The binder covers a mostly helical surface of the fluorescence recovery protein from Mesorhizobium, along with a loop near the end of the chain. The patch mixes aromatic and aliphatic side chains with several arginines and aspartates.

Target sequence: MNDSSWSASEKKLARHAFDKALEAALAKTMAEFKSKASAVTVPSQMWELEAYLREQRRDIDRTFDYRYSQLLYVFTHLIRAGCLDEKLLAGLSQDKRDVIRRDLAFAAGRPASG

Starting binder, an antibody Fv: VH: EVQLVQSGAEVKKPGASVKVSCKASGYDFNFNYMHWVRQAPGQGLEWIGYIEPPFEETTYRRKFQGRVTMTADTSTSTVYMELSSLRSEDTAVYYCARVPFGSLELDYWGQGTLVTVSS VL: DVQVTQSPSSLSASVGDRVTITCRSSQSLLYEEGFILLSWYLHKPGKAPQLLIYEASNRASGVPDRFSGSGSGTDFTLTISSLQPEDFATYYCQQFSNSQLTFGQGTKVEIK

A model of the two together, with the target as the first chain:
């Protein structure tokens, strides 16, 4: 969905959700970095840690793509990764929420409650 | 136009590995899923697994867990499927197929790659 | 794991015949929000499979209107209203749930 299909209130909500997810993702990476750093015992492990950070930065840059045409996909991925609470998206229009829920259901394969 | 172009036929011995490529064009590679499906001679279609290319997150059919690895190269819009510890029963045509975001259907398929495992 | 079973495994028919293939799932494929996780494919030897029907009843782009799908829950049907020479192929239903995708065993439609 392009920029024109997002209302002003939806744009504000989306920015907030995106920023909260980024905070969560960076907090997870920082926790893992601290754990790995404290486990270093030989110099070569510093270069392994540098490679780890480079890969994490690349993953964050690919994931956190703030283009309105991609944003529903980004949010769906962030929910699956545990970085975004679906409740933060409750203010989106029904059609946008339906797209997210459909993809989450496909990945999780959850049947209708019966 | 969506196209999925796969690497050429392979002949392998039992115990070897094979790596099949699938190059995508005509759509946004980073925002769709890529599945792999095979068909052994005289058999039906058998799903192997899928990859989410931008994140290289994978889900494999249980029987292939530990023998299959899927990777993606976003700079070339290419997905790879590697199957190790090959057996004669792994002889099949291997297909890549796309599932669009928010969908459940395999809407475009590669041309298939014949992998023959023989002693 | 969800199983899907097709019936019949094969059939013989003439051009112009109405053909019906069924697919039965071991659990409901009707998910929240009302969508249905069932698709149909056509597969000819030497060619890639081709999507015919998605979400039980929607024709894929370019699929002739003689193909129709129906069903919800556990029982699904693919119908070819007037069989054409190019329709002799093997047909598969497919489900995707619990992060696992399974195909039916296939139904081979042969010329009489």
């Amino acid at each position: 969905m392009n920029d024109s299909s997002w209302s002003a209130s939806e744009k504000k909500l989306a920015r907030h959700a995106f920023d909260k997810a980024l905070e969560a993702a960076l907090a997870k990476t920082m926790a893992e970095f601290k754990s790995k750093a404290s486990a270093v015992t030989v110099p070569s492990q510093m270069w392994e840690l540098e490679a780890y950070l480079r890969e994490q930065r690349r993953d964050i840059d690919r994931t956190f793509d703030y283009r309105y045409s991609q944003l529903l996909y980004v949010f769906t991925h962030l929910i699956r990764a545990g970085c975004l609470d679906e409740k933060l998206l409750a203010g989106l229009s029904q059609d946008k929420r339906d797209v997210i829920r459909r993809d989450l259901a496909f990945a999780a394969g959850r049947p209708a409650s019966g | 136009e969506v196209q999925l172009v796969q690497s050429g036929a392979e002949v392998k011995k039992p115990g070897a590995s094979v790596k099949v490529s699938c190059k995508a064009s005509g759509y946004d590679f980073n925002f769709n899923y890529m599945h792999w499906v095979r068909q052994a001679p005289g058999q039906g279609l058998e799903w192997i697994g899928y990859i989410e290319p931008p994140f290289e997150e994978t889900t494999y059919r249980r029987k292939f867990q530990g023998r299959v690895t899927m990777t993606a190269d976003t700079s070339t819009s290419t997905v790879y499927m590697e199957l190790s510890s090959l057996r004669s029963e792994d002889t099949a045509v291997y297909y890549c197929a796309r599932v669009p975001f928010g969908s459940l259907e395999l809407d475009y398929w590669g041309q298939g790659t014949l992998v023959t495992v023989s002693s | 794991d969800v199983q899907v079973t097709q019936s019949p495994s094969s059939l013989s028919a003439s051009v112009g015949d109405r053909v019906t293939i069924t697919c039965r799932s071991s659990q409901s494929l009707l998910y929240e929000e009302g969508f249905i996780l069932l698709s149909w494919y056509l597969h000819k030897p030497g060619k890639a499979p081709q999507l015919l029907i998605y979400e039980a009843s929607n024709r894929a782009s370019g699929v002739p209107d003689r193909f129709s799908g129906s069903g919800s829950g556990t029982d699904f049907t693919l119908t070819i209203s007037s069989l054409q020479p190019e329709d002799f192929a093997t047909y598969y239903c497919q489900q995707f749930s619990n992060s696992q995708l399974t195909f039916g065993q296939g139904t081979k439609v042969e010329i009489k």

All structures and outcomes here are computed predictions, and measured binding could differ. Numbering is sequential along each chain, and residues without a heavy-chain or light-chain label belong to the target. Each step modifies the incumbent, the best design so far, and is compared with it.

## Step 1: Two aromatic swaps

Heavy-chain phenylalanine 55 goes to tryptophan and light-chain phenylalanine 35 to tyrosine. The original rings rest, respectively, against target Thr63, Tyr73 and His77, and against Arg102. The pair is predicted to make no real difference to binding, and the incumbent stays.

Both new rings keep those partners, which may explain the tie. Added hydrogen bonds, from the tryptophan to Thr63 and from heavy-chain Asp28 to Gln70, bring no evident benefit.

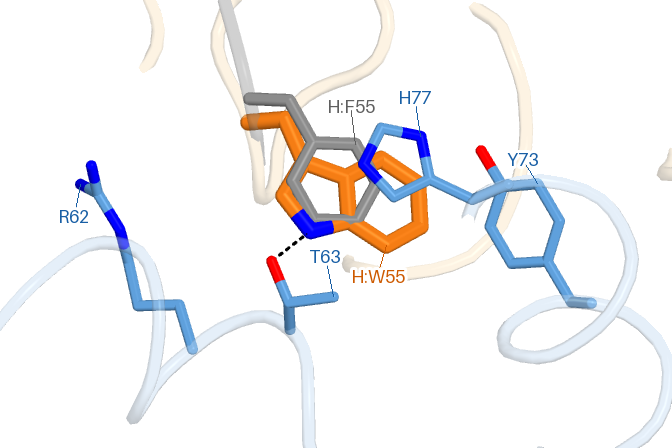
Heavy-chain phenylalanine 55 (gray) to tryptophan (orange), with target Arg62, Thr63, Tyr73 and His77 in blue. The close-ups each come from a single predicted structure, whose polar contacts are dashed; the discussion ignores those that don't recur across predictions.

## Step 2: Light-chain 32

Light-chain glutamate 32, which only grazes target Ala112, goes to phenylalanine. This variant is expected to bind about equally well and is not kept. The ring lies against Arg101, but this extra packing seems to be worth little.

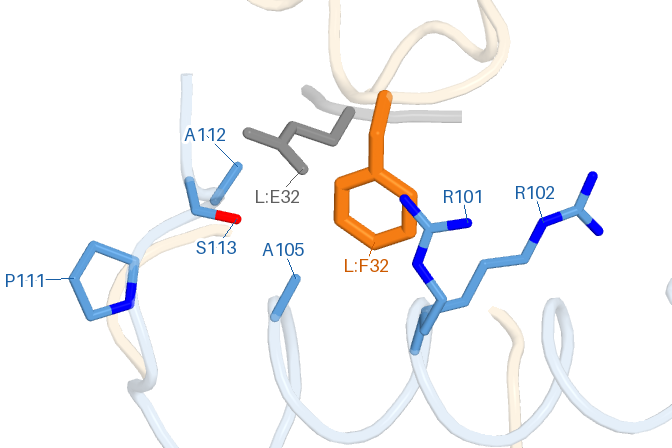
Light-chain glutamate 32 to phenylalanine, with target Arg101, Arg102, Ala105, Pro111 and Ala112.

## Step 3: CDR-H1 and CDR-L1

Heavy-chain asparagine 30, in faint contact with target Tyr73, goes to tyrosine, and light-chain phenylalanine 35, against Arg102, to arginine. The combination is likely a setback and is dropped.

The variant cannot be placed reliably on the target, so contacts offer no explanation. An arginine near Arg102 could be repelled, but either replacement may be responsible.

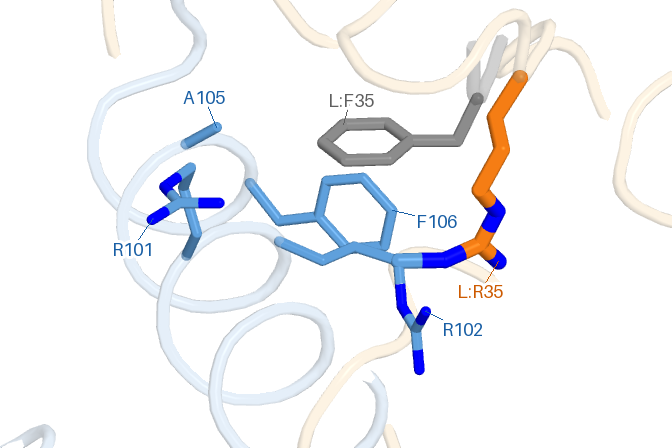
Light-chain phenylalanine 35 to arginine, with target Arg101, Arg102, Ala105 and Phe106.

## Step 4: Heavy-chain 31

Heavy-chain phenylalanine 31 to valine removes a ring that lies against target Gln70 and Tyr73. The replacement is predicted to render the binder far more potent at binding, and this variant becomes the incumbent.

Valine keeps only the Gln70 contact, so added packing does not explain the gain. Perhaps the ring crowds this helix and a compact side chain lets CDR-H1 sit more comfortably.

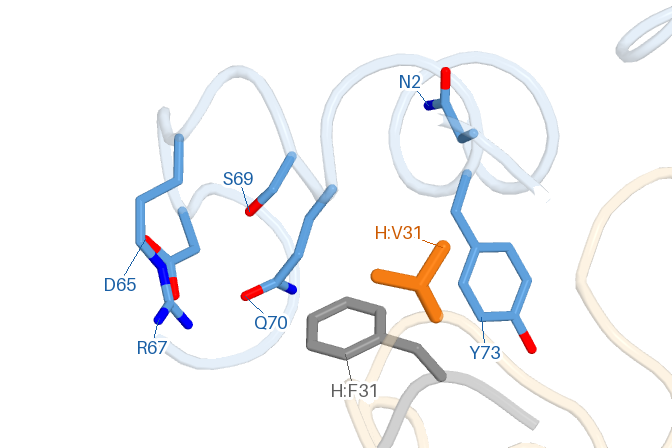
Heavy-chain phenylalanine 31 to valine, with target Asp65, Arg67, Ser69, Gln70 and Tyr73.

## Step 5: Heavy-chain 99

Consider heavy-chain valine 99 to glutamine, at a CDR-H3 position with no lasting target contact. Predicted affinity is neither raised nor lowered, and the valine stays.

Glutamine reaches target Phe106. Elsewhere, hydrogen bonds form to Gln70 and His77, while one to Arg102 disappears along with light-chain packing on Arg110 and Ala112. The gains and losses may cancel.

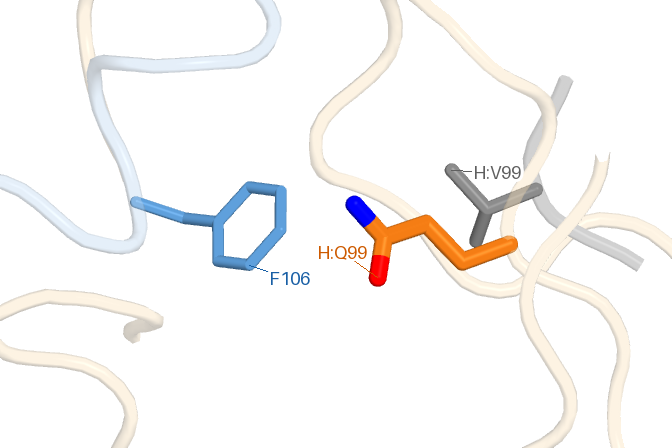
Heavy-chain valine 99 to glutamine, with target Phe106.

## Step 6: Three hydrophobic positions

Heavy-chain valine 31 goes to methionine, heavy-chain phenylalanine 101 to tryptophan, and light-chain phenylalanine 96 to valine. Beforehand, the first touches target Gln70, the second nestles among Leu72, Tyr73, Thr76, Val99 and Asp103, and the third meets Phe106. The set is predicted to impair binding severely and is discarded.

Methionine touches Gln70 and Tyr73, and the new valine still meets Phe106, but tryptophan loses Thr76 and Asp103. Heavy-chain Tyr33 also comes off Tyr73. The larger ring may fit poorly between the helices, though its share of the loss is not isolated.

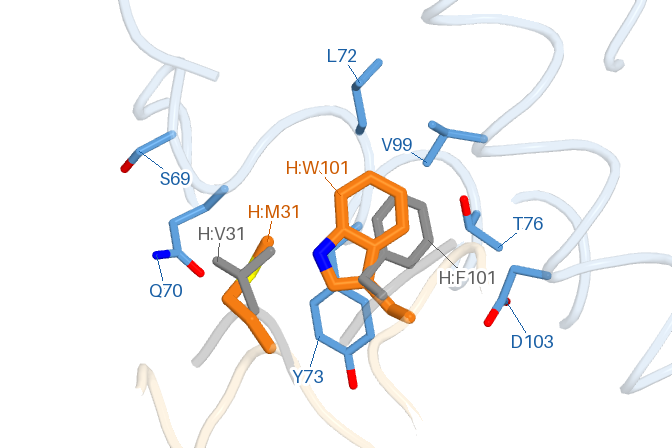
Heavy-chain phenylalanine 101 to tryptophan and valine 31 to methionine, with target Gln70, Leu72, Tyr73, Thr76, Val99 and Asp103.

## Step 7: Across CDR-H2

In the heavy chain, glutamate 52 goes to phenylalanine, phenylalanine 55 to tyrosine, and glutamate 56 to glutamine. The first glutamate hydrogen-bonds to target Tyr73 and pairs with Arg80, the second pairs with Arg62, and the original ring covers Thr63, Tyr73, Val74 and His77. This variant is predicted to bind worse and is set aside.

Both salt bridges, the hydrogen bond and the Val74 contact vanish, although both new rings touch Tyr73. Removing two acids that face arginines is a plausible cause.

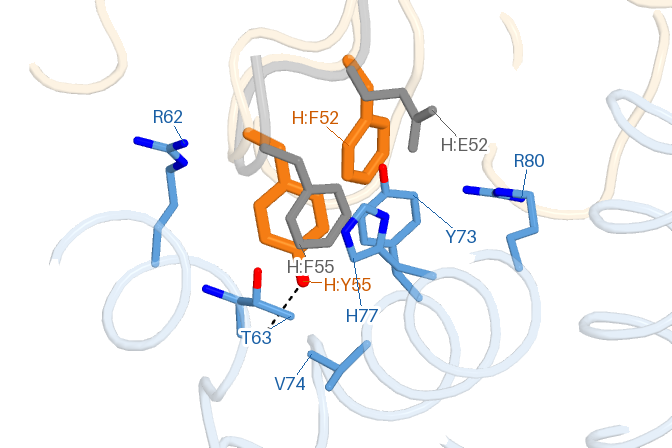
Heavy-chain phenylalanine 55 to tyrosine and glutamate 52 to phenylalanine, with target Arg62, Thr63, Tyr73, His77 and Arg80.

## Step 8: Two leucines

Heavy-chain asparagine 30, now against target Gln70, and heavy-chain proline 54, against Tyr73, both go to leucine. The pair is likely an improvement and is carried forward.

Heavy-chain Leu30 only brushes Gln70 and Tyr73, while heavy-chain Leu54 packs against Tyr73 and makes a backbone hydrogen bond to Arg62. Heavy-chain Val31 gains Tyr73, though heavy-chain Glu52 loses its salt bridge to Arg80. Removing proline may let the loop settle better, but neither leucine is tested alone.

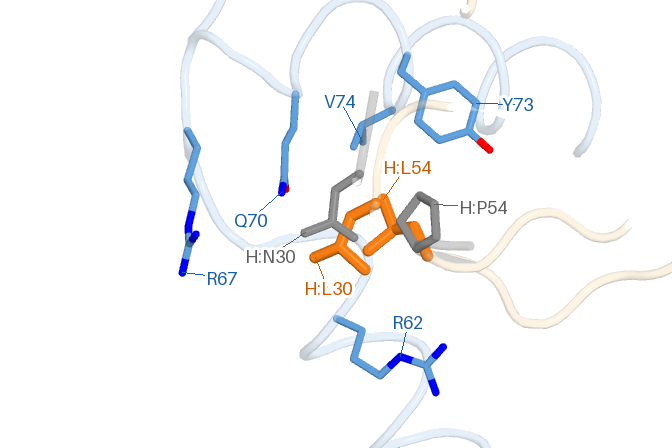
Heavy-chain proline 54 and asparagine 30 to leucine, with target Arg62, Arg67, Gln70, Tyr73 and Val74.

## Step 9: Heavy-chain 57 and light-chain 99

Heavy-chain glutamate 57 goes to arginine and light-chain serine 99 to threonine. The old residues just skim target His77 and Ala107, respectively. The replacements are expected to leave the binder neither more nor less potent, and are not kept.

Arginine hydrogen-bonds to His77 but brings positive charge near Arg80, which may offset the bond. Threonine stays marginal, beside Ala107 and Gly109.

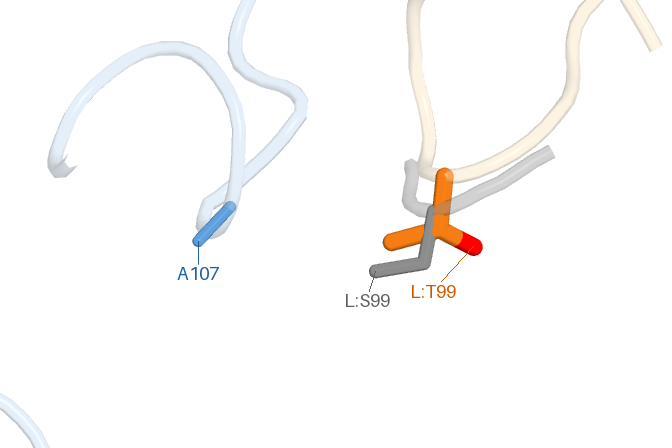
Light-chain serine 99 to threonine, with target Ala107.

## Step 10: Two acids and a tyrosine

Consider heavy-chain glutamate 57 to aspartate, light-chain tyrosine 31 to tryptophan and light-chain glutamate 33 to arginine. In that order, the originals graze target His77, lie on Arg110 and Pro111, and lean on Arg101. Predicted affinity is lowered, so the incumbent stands.

Aspartate and tryptophan keep the same partners, while arginine turns from Arg101 to Gln94 and a salt bridge with Asp98. Light-chain Glu32 picks up Arg101, and heavy-chain Glu56 loses its bridge to Arg62. These mixed changes do not single out a cause.

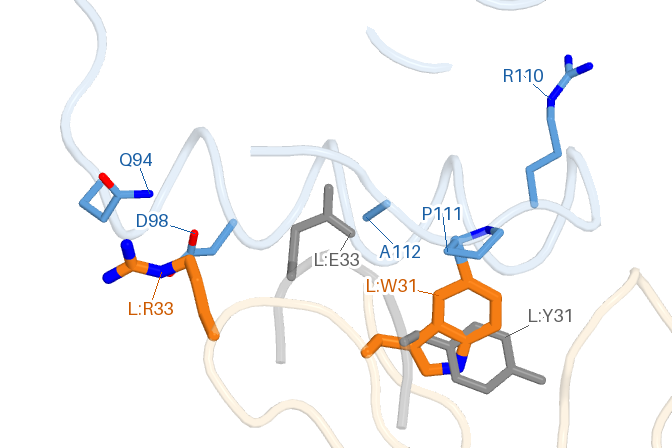
Light-chain tyrosine 31 to tryptophan and glutamate 33 to arginine, the old binder overlaid on the new pose, with target Gln94, Asp98, Arg110 and Pro111.

## Step 11: Light-chain 35 and 97

Light-chain phenylalanine 35, against target Arg101 and Arg102, goes to leucine, and light-chain serine 97, scarcely reaching Gly109, to isoleucine. This makes essentially no difference to predicted binding, and neither is retained.

Leucine keeps only Arg102, isoleucine remains peripheral, and heavy-chain Glu52 regains Arg80. A ring seems dispensable at light-chain 35.

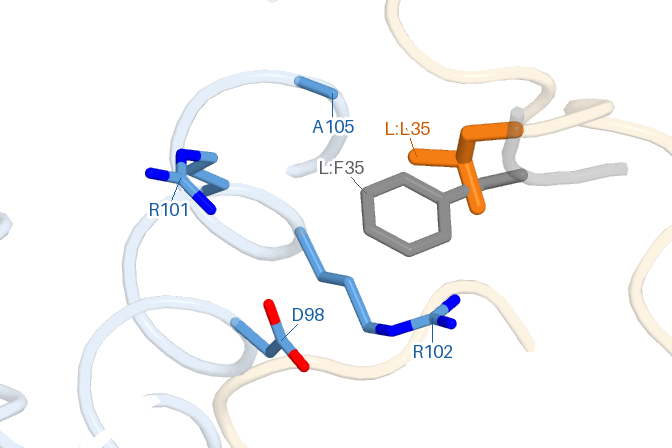
Light-chain phenylalanine 35 to leucine, with target Asp98, Arg101, Arg102 and Ala105.

## Step 12: Neighbors in CDR-H3

Heavy-chain phenylalanine 101 goes to methionine and heavy-chain glycine 102 to alanine. The ring occupies the pocket of target Leu72, Tyr73, Thr76, Val99 and Asp103, and the glycine backbone bonds to Asp103. The variant is expected to bind worse and is dropped.

Methionine loses Thr76. Alanine adds packing against target Val99, Arg102 and Asp103 and a backbone bond to Arg102. A flexible chain may fill the pocket less well than a ring, or alanine may strain the loop.

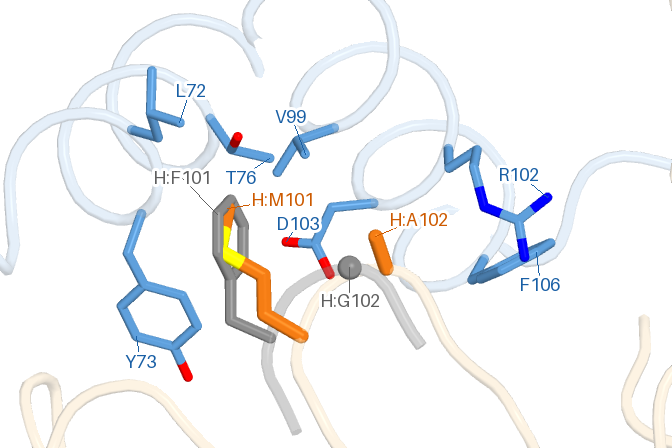
Heavy-chain phenylalanine 101 to methionine and glycine 102 to alanine, with target Leu72, Tyr73, Thr76, Val99, Arg102 and Asp103.

## Step 13: Heavy-chain 99 with the leucines

Heavy-chain valine 99, still without a stable target contact, again goes to glutamine. The replacement is likely a wash and is not adopted. Glutamine hardly reaches target Phe106 here, and new packing of heavy-chain Leu104 on Arg102 apparently adds little.

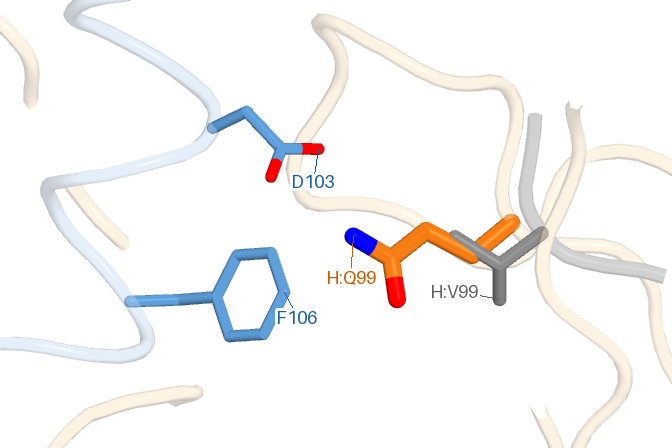
Heavy-chain valine 99 to glutamine, with target Asp103 and Phe106.

## Step 14: Heavy-chain 101

Heavy-chain phenylalanine 101 to isoleucine changes only the residue lodged among target Leu72, Tyr73, Thr76, Val99 and Asp103. It is predicted to render the binder less potent, and phenylalanine stays.

Isoleucine misses Leu72 and Thr76, and heavy-chain Gly102 loses its backbone bond to Asp103. The shorter, branched side chain seems unable to span the pocket.

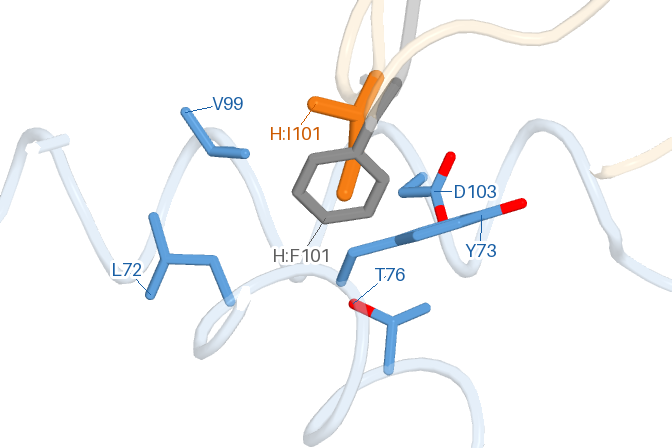
Heavy-chain phenylalanine 101 to isoleucine, with target Leu72, Tyr73, Thr76, Val99 and Asp103.

## Step 15: Three loops

Consider heavy-chain valine 99 to glutamine, light-chain glutamate 33 to aspartate and light-chain phenylalanine 96 to isoleucine. The valine has no regular target partner, the glutamate leans on Arg101, and the ring meets Phe106. Predicted affinity is raised, and all three join the incumbent.

Aspartate forms a salt bridge with Arg101. Glutamine, isoleucine and now heavy-chain Tyr50 gather around Phe106, and heavy-chain Tyr33 gains a hydrogen bond to Arg80. Since glutamine alone is neutral, the gain presumably needs at least one light-chain replacement, through better charge pairing or more room around Phe106.

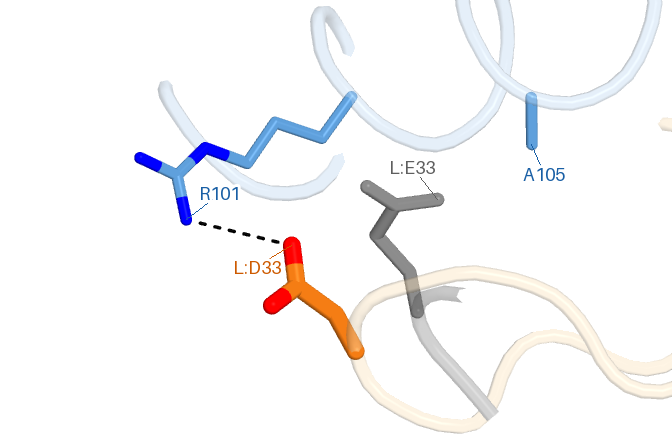
Light-chain glutamate 33 to aspartate, with target Arg101 and Ala105.

## Step 16: Heavy-chain 50

Heavy-chain tyrosine 50, resting on target Phe106, goes to threonine. This is expected to impair binding and is not kept.

Threonine has no persistent target contact, and other binder residues lose contacts with Gln70, Tyr73 and Arg110. It appears too short to help enclose Phe106.

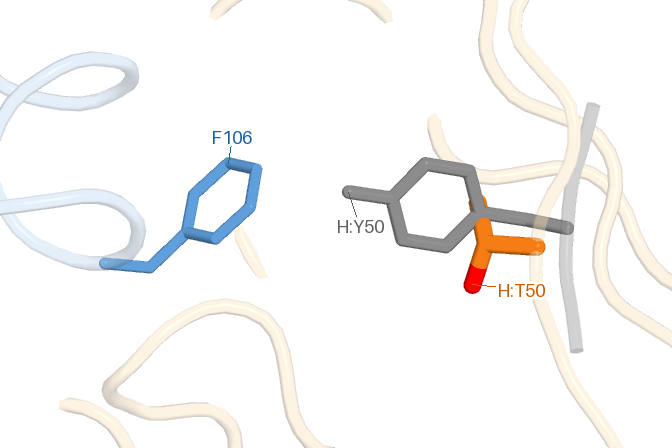
Heavy-chain tyrosine 50 to threonine, with target Phe106.

## Step 17: Heavy-chain 33

Heavy-chain tyrosine 33 goes to leucine. The tyrosine packs against target Tyr73, Asp103 and Phe106 and hydrogen-bonds to Arg80 and Asp103. The leucine variant is predicted to bind worse, so the incumbent remains.

Leucine still touches Tyr73 and Phe106 but lacks a hydroxyl for either bond, a likely reason for the decline. Heavy-chain Leu104 and light-chain Leu37 also lose Phe106.

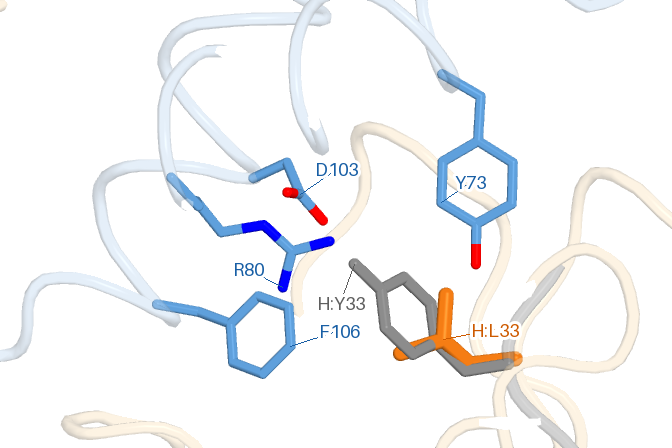
Heavy-chain tyrosine 33 to leucine, with target Tyr73, Arg80, Asp103 and Phe106.

## What the predictions favor

The best design is the step 15 variant, predicted to bind far better than the start. It carries heavy-chain Leu30, Val31, Leu54 and Gln99, and light-chain Asp33 and Ile96.

Final sequence: VH: EVQLVQSGAEVKKPGASVKVSCKASGYDFLVNYMHWVRQAPGQGLEWIGYIEPLFEETTYRRKFQGRVTMTADTSTSTVYMELSSLRSEDTAVYYCARQPFGSLELDYWGQGTLVTVSS VL: DVQVTQSPSSLSASVGDRVTITCRSSQSLLYEDGFILLSWYLHKPGKAPQLLIYEASNRASGVPDRFSGSGSGTDFTLTISSLQPEDFATYYCQQISNSQLTFGQGTKVEIK

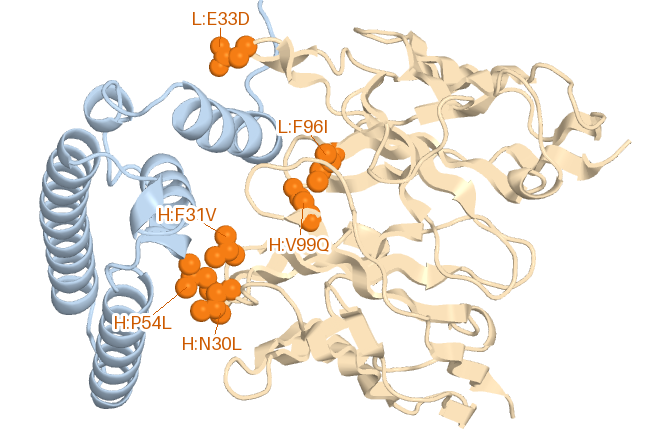
The final complex, with the target pale blue, the binder pale orange and side chains that differ from the start as orange spheres.

The modelled interface centers on target Tyr73, Phe106 and the pocket beside Thr76. The predictions favor phenylalanine at heavy-chain 101 to span that pocket, tyrosine at heavy-chain 33 to combine packing with hydrogen bonds, and tyrosine at heavy-chain 50 to reach Phe106. Beside Gln70 they favor a compact residue, with valine at heavy-chain 31 giving the clearest single gain. Leucines at heavy-chain 30 and 54 are supported as a pair.

Around this core, acids appear to suit the target's arginines: heavy-chain Glu52 faces Arg80, heavy-chain Glu56 faces Arg58 and Arg62, and light-chain Asp33 faces Arg101. That evidence comes from combined replacements and is less certain.

The predictions argue against stripping those acids, putting arginine in CDR-L1 near Arg101 and Arg102, placing a bulky ring at heavy-chain 31, resizing heavy-chain Phe101, or trading either core tyrosine for a smaller residue. An extra contact at the rim is seldom enough to improve predicted binding.